# Mutating a nanobody against a Sigma-24 (FecI-like) protein

Target, a Sigma-24 (FecI-like) protein from Lentisphaera: MSQENHDDILRQAFSYRQILVSYAYTLSCDWNFAQDAFQETLIALHHKVDDLDLETLLPWMKRVVRNKTVDIIRKQSRQTKVQEKMAELIDSNFDGQSHSQTKLEVQAQHKALYSCMQNLRDDARQLILAFYQDRKSCVDLAQELSRSENALRLLLSRTRQTLRICIKNKLEVKS

Starting nanobody, numbered sequentially along the chain: DVQLVESGGGLVQPGGSLRLSCAASESSLKFWDMAWYRQGPGEQRELVAVISFQGSTKYADSVKGRFTISRDNAKNMVYLLMSNLRPEDTAVYYCNRYRFGPWGQGTQVTVSS

A model of the two together, with the target as the first chain:
């Protein structure tokens, strides 16, 4: 393989960044995972460049980025579930604009959520986690905790409101 | 549903040690207060140890100084190191989010000569 062919392949691989990161994002629903999978694909490319040409490059990179994304998901799936449910809580404050958010917007929401979760009382924090992370209903929680269903609904409502206000304030400070 | 899997139990001589492990497969334990419980033959399940999401610990009087609860959030694991075991520590040990259910299968610890 010539050095010119080698350089052409590397140049073309960088041009596929947006497509491949978006593809990995559709698989992982996490921009950090998608970026990591792309970087690992570039590392793998440096070891395989002599076996590829411009026609085989994109099919190869798509296969590799998918495999790397799946490996990352298997390691980190527990955090993704929490983020999905709590992001739904956050998104209730935004009028459903844009279908995709930037990496910075998602990271800022995640950071704000975790910061605000740390400031909750223990019972409120665990209740919101049971509801959103474990997908338990207020009926299930009332039976499990031997508490009034109406009291739990009130606590959940207050906790959601506390989190919504806390998250909104943290995101607005950045502007 | 969250599934918590306990392991590390076994048969041990009095004075021996065991380390129990608790793994979650589908949900992060990071913000949860976590606890170990045990249930001896014909007895009610009792609280053994609690570890808060920030790492503070609390123990039943019967195990203070002998048992150590710990957590590793990066591995999504909670542990119970049991030292100087006694026959009365014989029980099925369960891990869960503090004051929540449902209960898994647990891991049997048997202390006998």
């Amino acid at each position: 393989m010539s050095q010119e062919n080698h350089d052409d392949i590397l140049r073309q691989a960088f041009s596929y960044r947006q497509i491949l990161v978006s593809y990995a994002y559709t698989l992982s629903c996490d921009w950090n995972f998608a970026q990591d999978a792309f970087q690992e694909t570039l590392i793998a490319l440096h070891h395989k460049v002599d076996d590829l040409d411009l026609e085989t490059l994109l099919p190869w990179m798509k296969r590799v980025v998918r495999n790397k994304t799946v490996d990352i998901i298997r390691k980190q799936s527990r955090q993704t579930k929490v983020q999905e449910k709590m992001a739904e809580l956050i998104d209730s404050n935004f009028d459903g604009q844009s279908h995709s958010q930037t990496k910075l917007e998602v990271q800022a929401q995640h950071k704000a959520l975790y910061s605000c979760m740390q400031n909750l009382r223990d019972d409120a924090r665990q209740l919101i986690l049971a509801f959103y992370q474990d997908r338990k209903s207020c009926v299930d929680l009332a039976q499990e905790l031997s508490r009034s269903e109406n009291a739990l609904r009130l606590l959940l409502s207050r906790t959601r409101q506390t989190l919504r206000i806390c998250i909104k304030n943290k995101l607005e400070v950045k502007s | 549903d969250v599934q918590l899997v306990e392991s590390g139990g076994g048969l041990v001589q009095p004075g021996g040690s065991l380390r129990l492990s608790c793994a979650a497969s589908e949900s992060s334990l990071k913000f949860w207060d976590m606890a170990w419980y045990r249930q001896g033959p014909g007895e009610q399940r009792e609280l053994v140890a609690v570890i808060s999401f920030q790492g503070s610990t609390k123990y039943a009087d019967s195990v203070k100084g002998r048992f150590t609860i710990s957590r590793d959030n990066a591995k999504n694991m909670v542990y119970l190191l049991m030292s100087n075991l006694r026959p009365e520590d014989t029980a099925v040990y369960y891990c869960n989010r503090y004051r929540f259910g449902p209960w898994g299968q647990g891991t049997q610890v048997t202390v006998s000569s």

All structures and binding effects here come from computation, and none has been measured.

## F31L and Q54R

The F31L/Q54R mutant, modelled with the target, appears to be a much stronger binder and becomes the baseline. In CDR1, leucine keeps the phenylalanine's contacts with target Y114, M117 and L129 and its backbone hydrogen bond to R125, but gives up the packing against Q118 and R125. In CDR2, Q54 has no stable partner, whereas the longer R54 hydrogen-bonds to the target's Q118 backbone. Binder K30 also settles against target Y114. A better hydrophobic fit and the new bond are both plausible causes, but the two mutations cannot be separated.

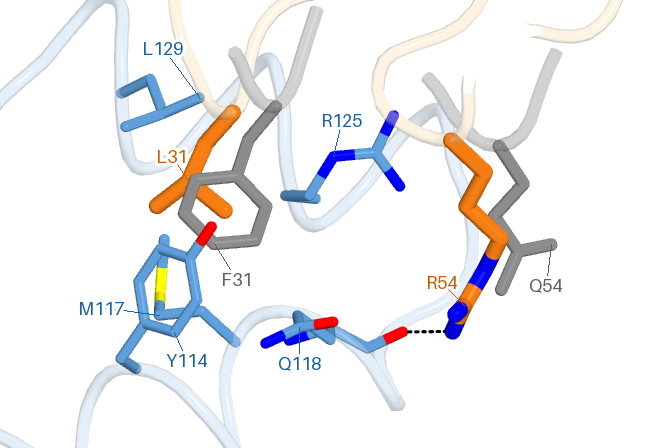
F31L and Q54R near target Y114, M117, Q118, R125 and L129, with old side chains gray, new ones orange and target residues blue. Each close-up shows one of several predicted models, with close polar atoms joined by dashes; the description keeps to bonds found in a majority of the models.

## P102V

As far as predicted binding goes, P102V is detrimental, so the baseline stands. This CDR3 proline only grazes target K136, and valine makes no lasting contact. However, the binder's neighbouring G101 loses its backbone hydrogen bond to K136, which suggests that the rigid proline helps position the loop.

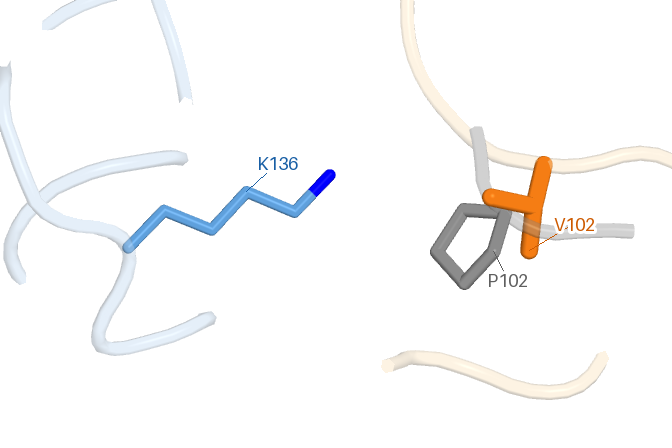
P102V beside target K136.

## S27E

After S27E, the binder is expected to show a large loss in affinity, and serine stays. In CDR1, S27 hydrogen-bonds to target D134. Glutamate instead rests against target Q133, and binder S28 loses its backbone bond to that glutamine. A longer, negatively charged side chain is probably a poor replacement for a small hydroxyl next to an aspartate.

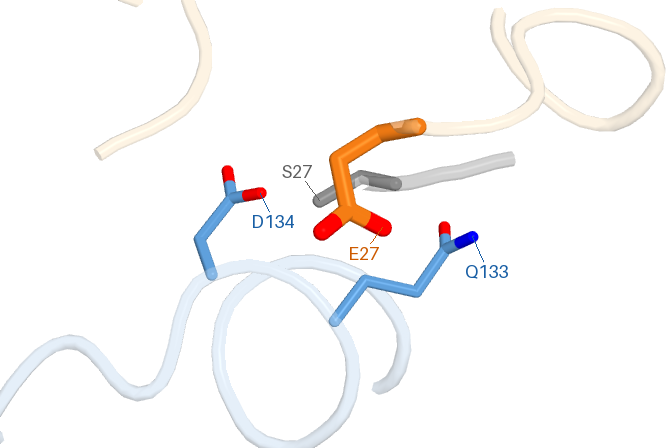
S27E with target Q133 and D134.

## D33N

D33N yields a tighter binder in the model and joins the baseline. The CDR1 aspartate forms a salt bridge with target R125, but also sits close to the like-charged D122. Asparagine hydrogen-bonds to both, while preserving the packing and backbone bond with target Q126. Relieving the repulsion is apparently worth more than the salt bridge, and a neutral amide suits a spot between opposite charges.

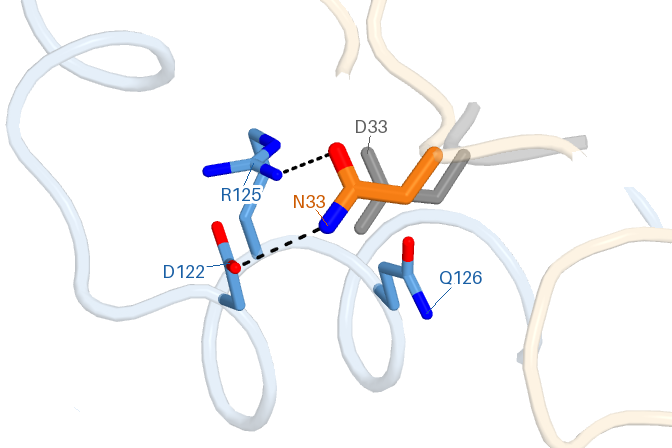
D33N among target D122, R125 and Q126.

## W32L and F53W

The bottom line on W32L with F53W is much poorer predicted binding, and neither is kept. In the baseline, W32 of CDR1 lies against target Q126, L129 and A130 and hydrogen-bonds to Q133, while F53 of CDR2 covers target Q118 and R125. The mutant cannot be placed reliably, so its contacts are unknown. Leucine may leave a gap, tryptophan may crowd its site, or both.

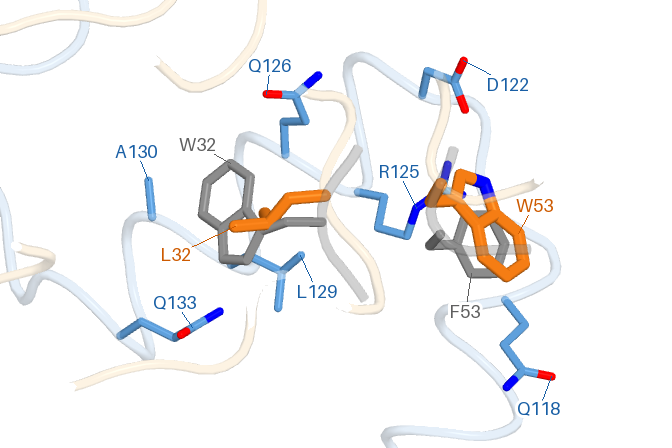
W32L and F53W with target Q118, D122, R125, Q126, L129, A130 and Q133.

## R99P

Modelled in the complex, the R99P mutant looks like a much weaker binder and is dropped. Direct contact is marginal either way: the CDR3 arginine brushes target L145, and proline brushes Q126. The losses are next door, where binder F100 leaves target A130 and binder G101 no longer bonds to target K136. Proline restricts the backbone and removes its amide hydrogen, so it probably distorts the loop.

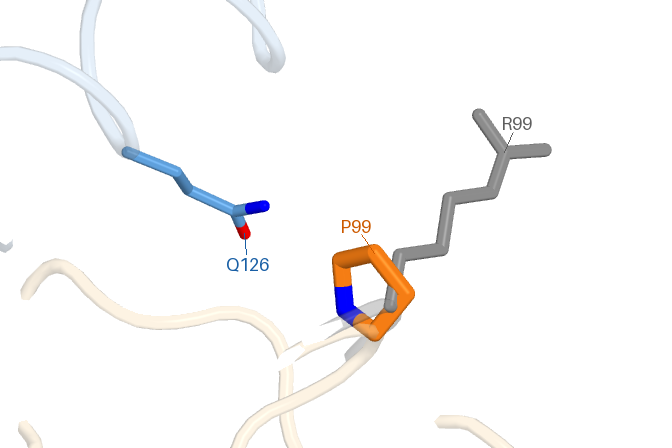
R99P near target Q126.

## F53Y

For computed binding to the target, F53Y is unfavorable, and phenylalanine remains. Tyrosine retains the packing against target Q118 and R125 and even adds a hydrogen bond to the Q118 backbone. The contacts therefore do not explain the loss. Perhaps stripping water from the hydroxyl costs more than the new bond returns.

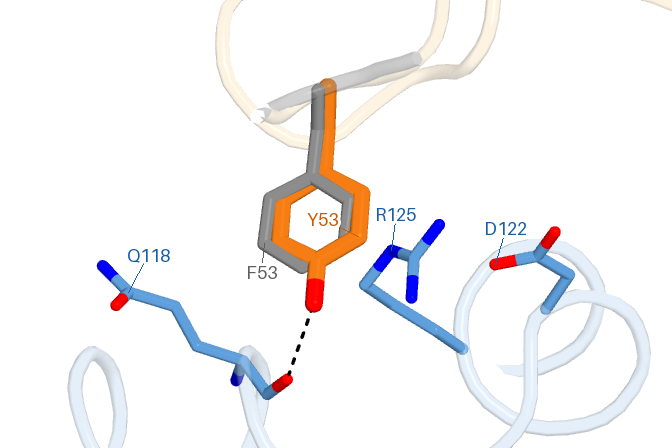
F53Y with target Q118, D122 and R125.

## R97K

With R97K, the binder shows a predicted gain in affinity, and the mutant becomes the baseline. Arginine and lysine at this CDR3 position both form a salt bridge with target D134, so the contacts offer no clear reason. Lysine's more compact charged group may simply fit the site better.

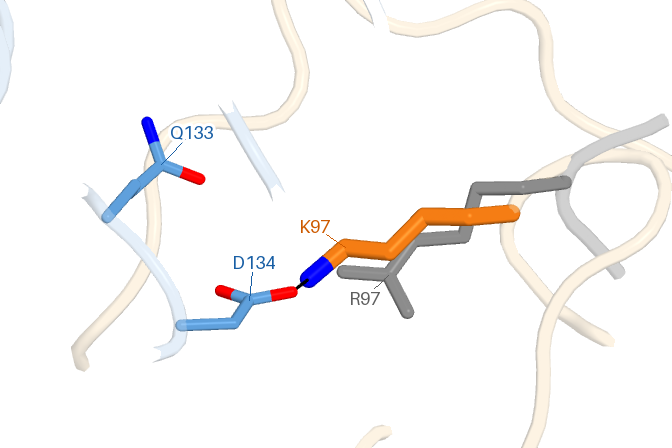
R97K beside target Q133 and D134.

## S28K

S28K yields a binder computed to be about equivalent to the baseline, and it is not adopted. The CDR1 serine touches target F94, whereas the lysine mutant makes a backbone hydrogen bond to target Q133. This looks like an even trade, with no evident role for the added charge.

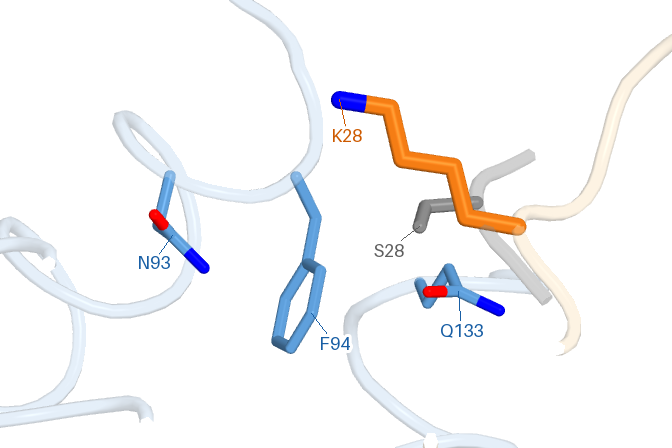
S28K with target N93, F94 and Q133.

## W32N

The predicted verdict on W32N is much poorer binding, so tryptophan stays. Asparagine keeps the hydrogen bond to target Q133 but loses the ring's packing against Q126, L129 and A130. The damage spreads along CDR1: binder S27 loses its bonds to target Q133 and D134, and binder N33 its bond to target R125. The tryptophan's broad surface seems to seat the whole loop, a job the hydrogen bond alone cannot do.

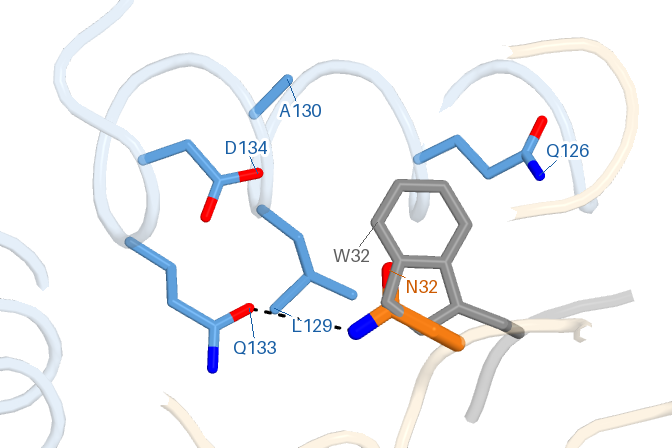
W32N with target Q126, L129, A130, Q133 and D134.

## N33D and G101R

The modelled N33D/G101R mutant is seemingly a weaker binder, and the baseline is unchanged. Aspartate restores both the salt bridge to target R125 and the unfavorable approach to D122. In CDR3, R101 only skims target E144 and lacks the glycine's backbone bond to target K136. The earlier gain from D33N suggests that the reversal contributes to the loss, while the share due to G101R is unresolved.

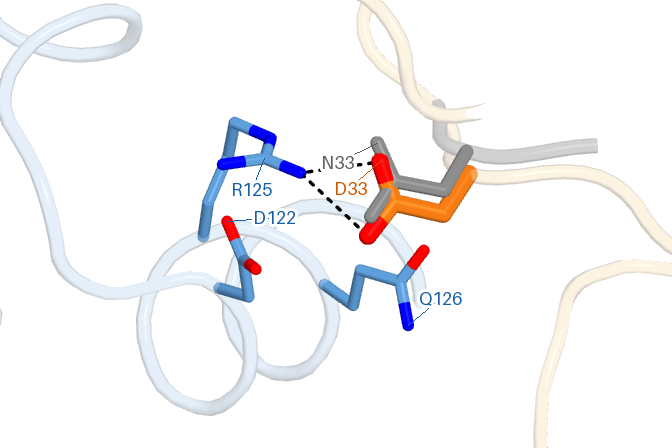
N33D among target D122, R125 and Q126.

## F100D

In terms of predicted binding, F100D is severely detrimental and is discarded. This CDR3 phenylalanine nestles among target Q126, A130, L141 and L145, a largely hydrophobic patch. With aspartate, the model finds no dependable binding arrangement. A small carboxylate would presumably leave the patch unfilled and be costly to bury there.

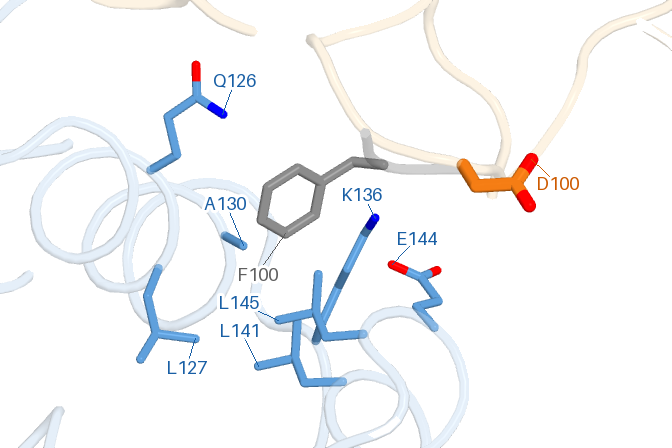
F100D laid onto the earlier design's pose, with target Q126, L127, A130, K136, L141, E144 and L145.

## L31Y and F53K

After L31Y and F53K, affinity is expected to fall far below the baseline, and neither carries forward. Binder L31 sits against target Y114 and M117 with a backbone bond to R125, and binder F53 lies against target Q118 and R125. The mutant's position on the target is too uncertain to assign contacts. Tyrosine adds bulk and polarity at a hydrophobic site, and lysine would bring positive charge near target R125. Either could be responsible.

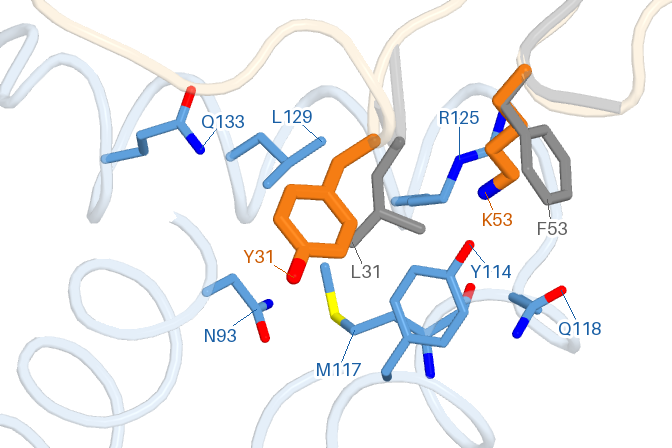
L31Y and F53K laid onto the earlier design's pose, with target N93, Y114, M117, Q118, R125, L129 and Q133.

## S28D and F100Y

Together, S28D and F100Y yield a much looser binder in the prediction, and both are set aside. D28 exchanges contact with target F94 for a backbone bond to Q133. Y100 still reaches target A130 but loses Q126, L141 and L145, and binder N33 loses its hold on target R125 and Q126. Lysine makes the same exchange at position 28 harmlessly, so suspicion falls on the tyrosine hydroxyl in a hydrophobic patch. Still, the aspartate's charge cannot be ruled out.

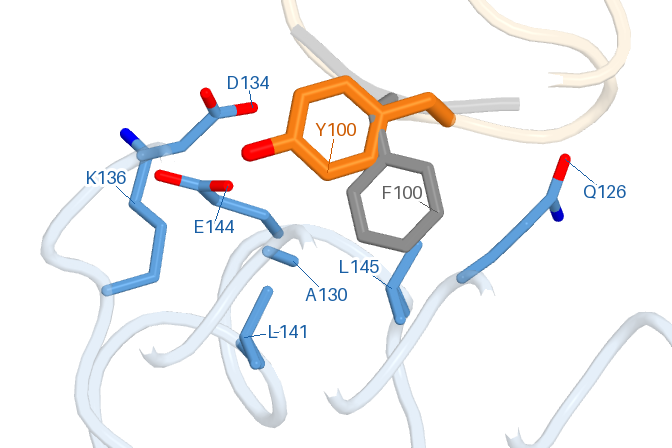
F100Y with target Q126, A130, D134, K136, L141, E144 and L145.

## K30R

The upshot of K30R is essentially unchanged predicted binding, and lysine is retained. Both CDR1 side chains lie against target Y114, and arginine adds a hydrogen bond to it. That bond brings no evident benefit, perhaps because water satisfies these groups about as well.

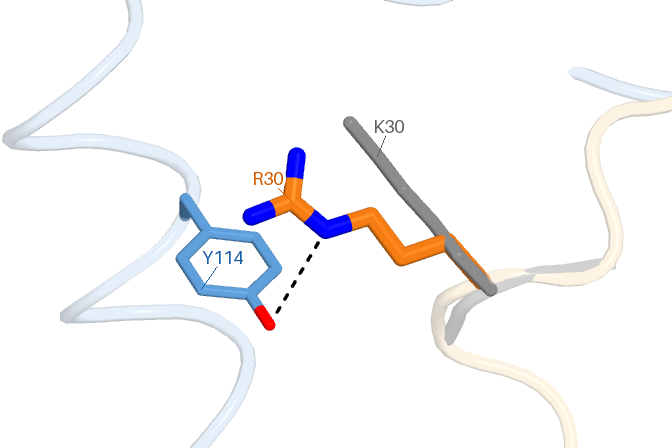
K30R beside target Y114, with the old binder laid onto the new pose.

## The final design

The best design carries F31L, Q54R, D33N and R97K. Its interface is modelled with confidence, and it is predicted to bind far better than the starting nanobody.

Final sequence: DVQLVESGGGLVQPGGSLRLSCAASESSLKLWNMAWYRQGPGEQRELVAVISFRGSTKYADSVKGRFTISRDNAKNMVYLLMSNLRPEDTAVYYCNKYRFGPWGQGTQVTVSS

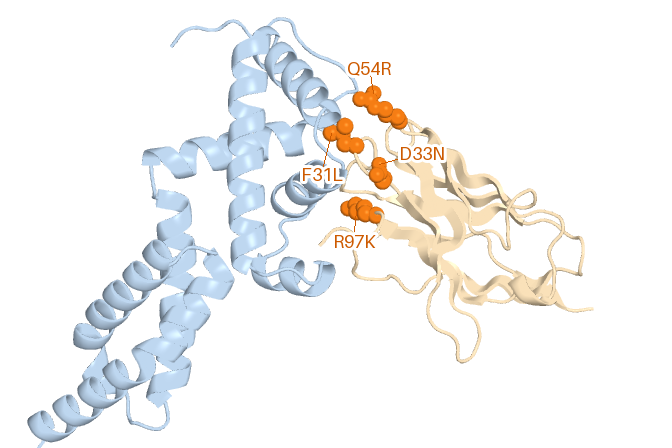
The final complex, with the target pale blue, the binder pale orange and the side chains that differ from the start as orange spheres.

## What this target wants

The predictions favor aromatic anchors on a mostly helical target surface. Binder W32 covers target Q126, L129 and A130, and binder F100 fills the patch extending to target L141 and L145. Neither tolerates the small polar replacement tried. Binder position 53, against target Q118 and R125, does better with phenylalanine than tyrosine. Leucine at 31, facing target Y114 and M117, and arginine at 54, reaching the target's Q118 backbone, are favored as a pair.

Around these anchors, the models prefer neutral asparagine at binder position 33, between target D122 and R125. Target D134 is best served by serine at 27 and lysine at 97. Binder positions 28 and 30 accept the basic substitutions tried, without gain.

The predictions argue against acidic side chains near target D122 or D134 or in the hydrophobic patch. They also discourage disturbing CDR3 around binder G101, whose backbone bond to target K136 is lost on adding proline at 99 or removing it at 102. Finally, an extra hydrogen bond is not enough to justify a mutation, since neither F53Y nor K30R turns one into better predicted binding.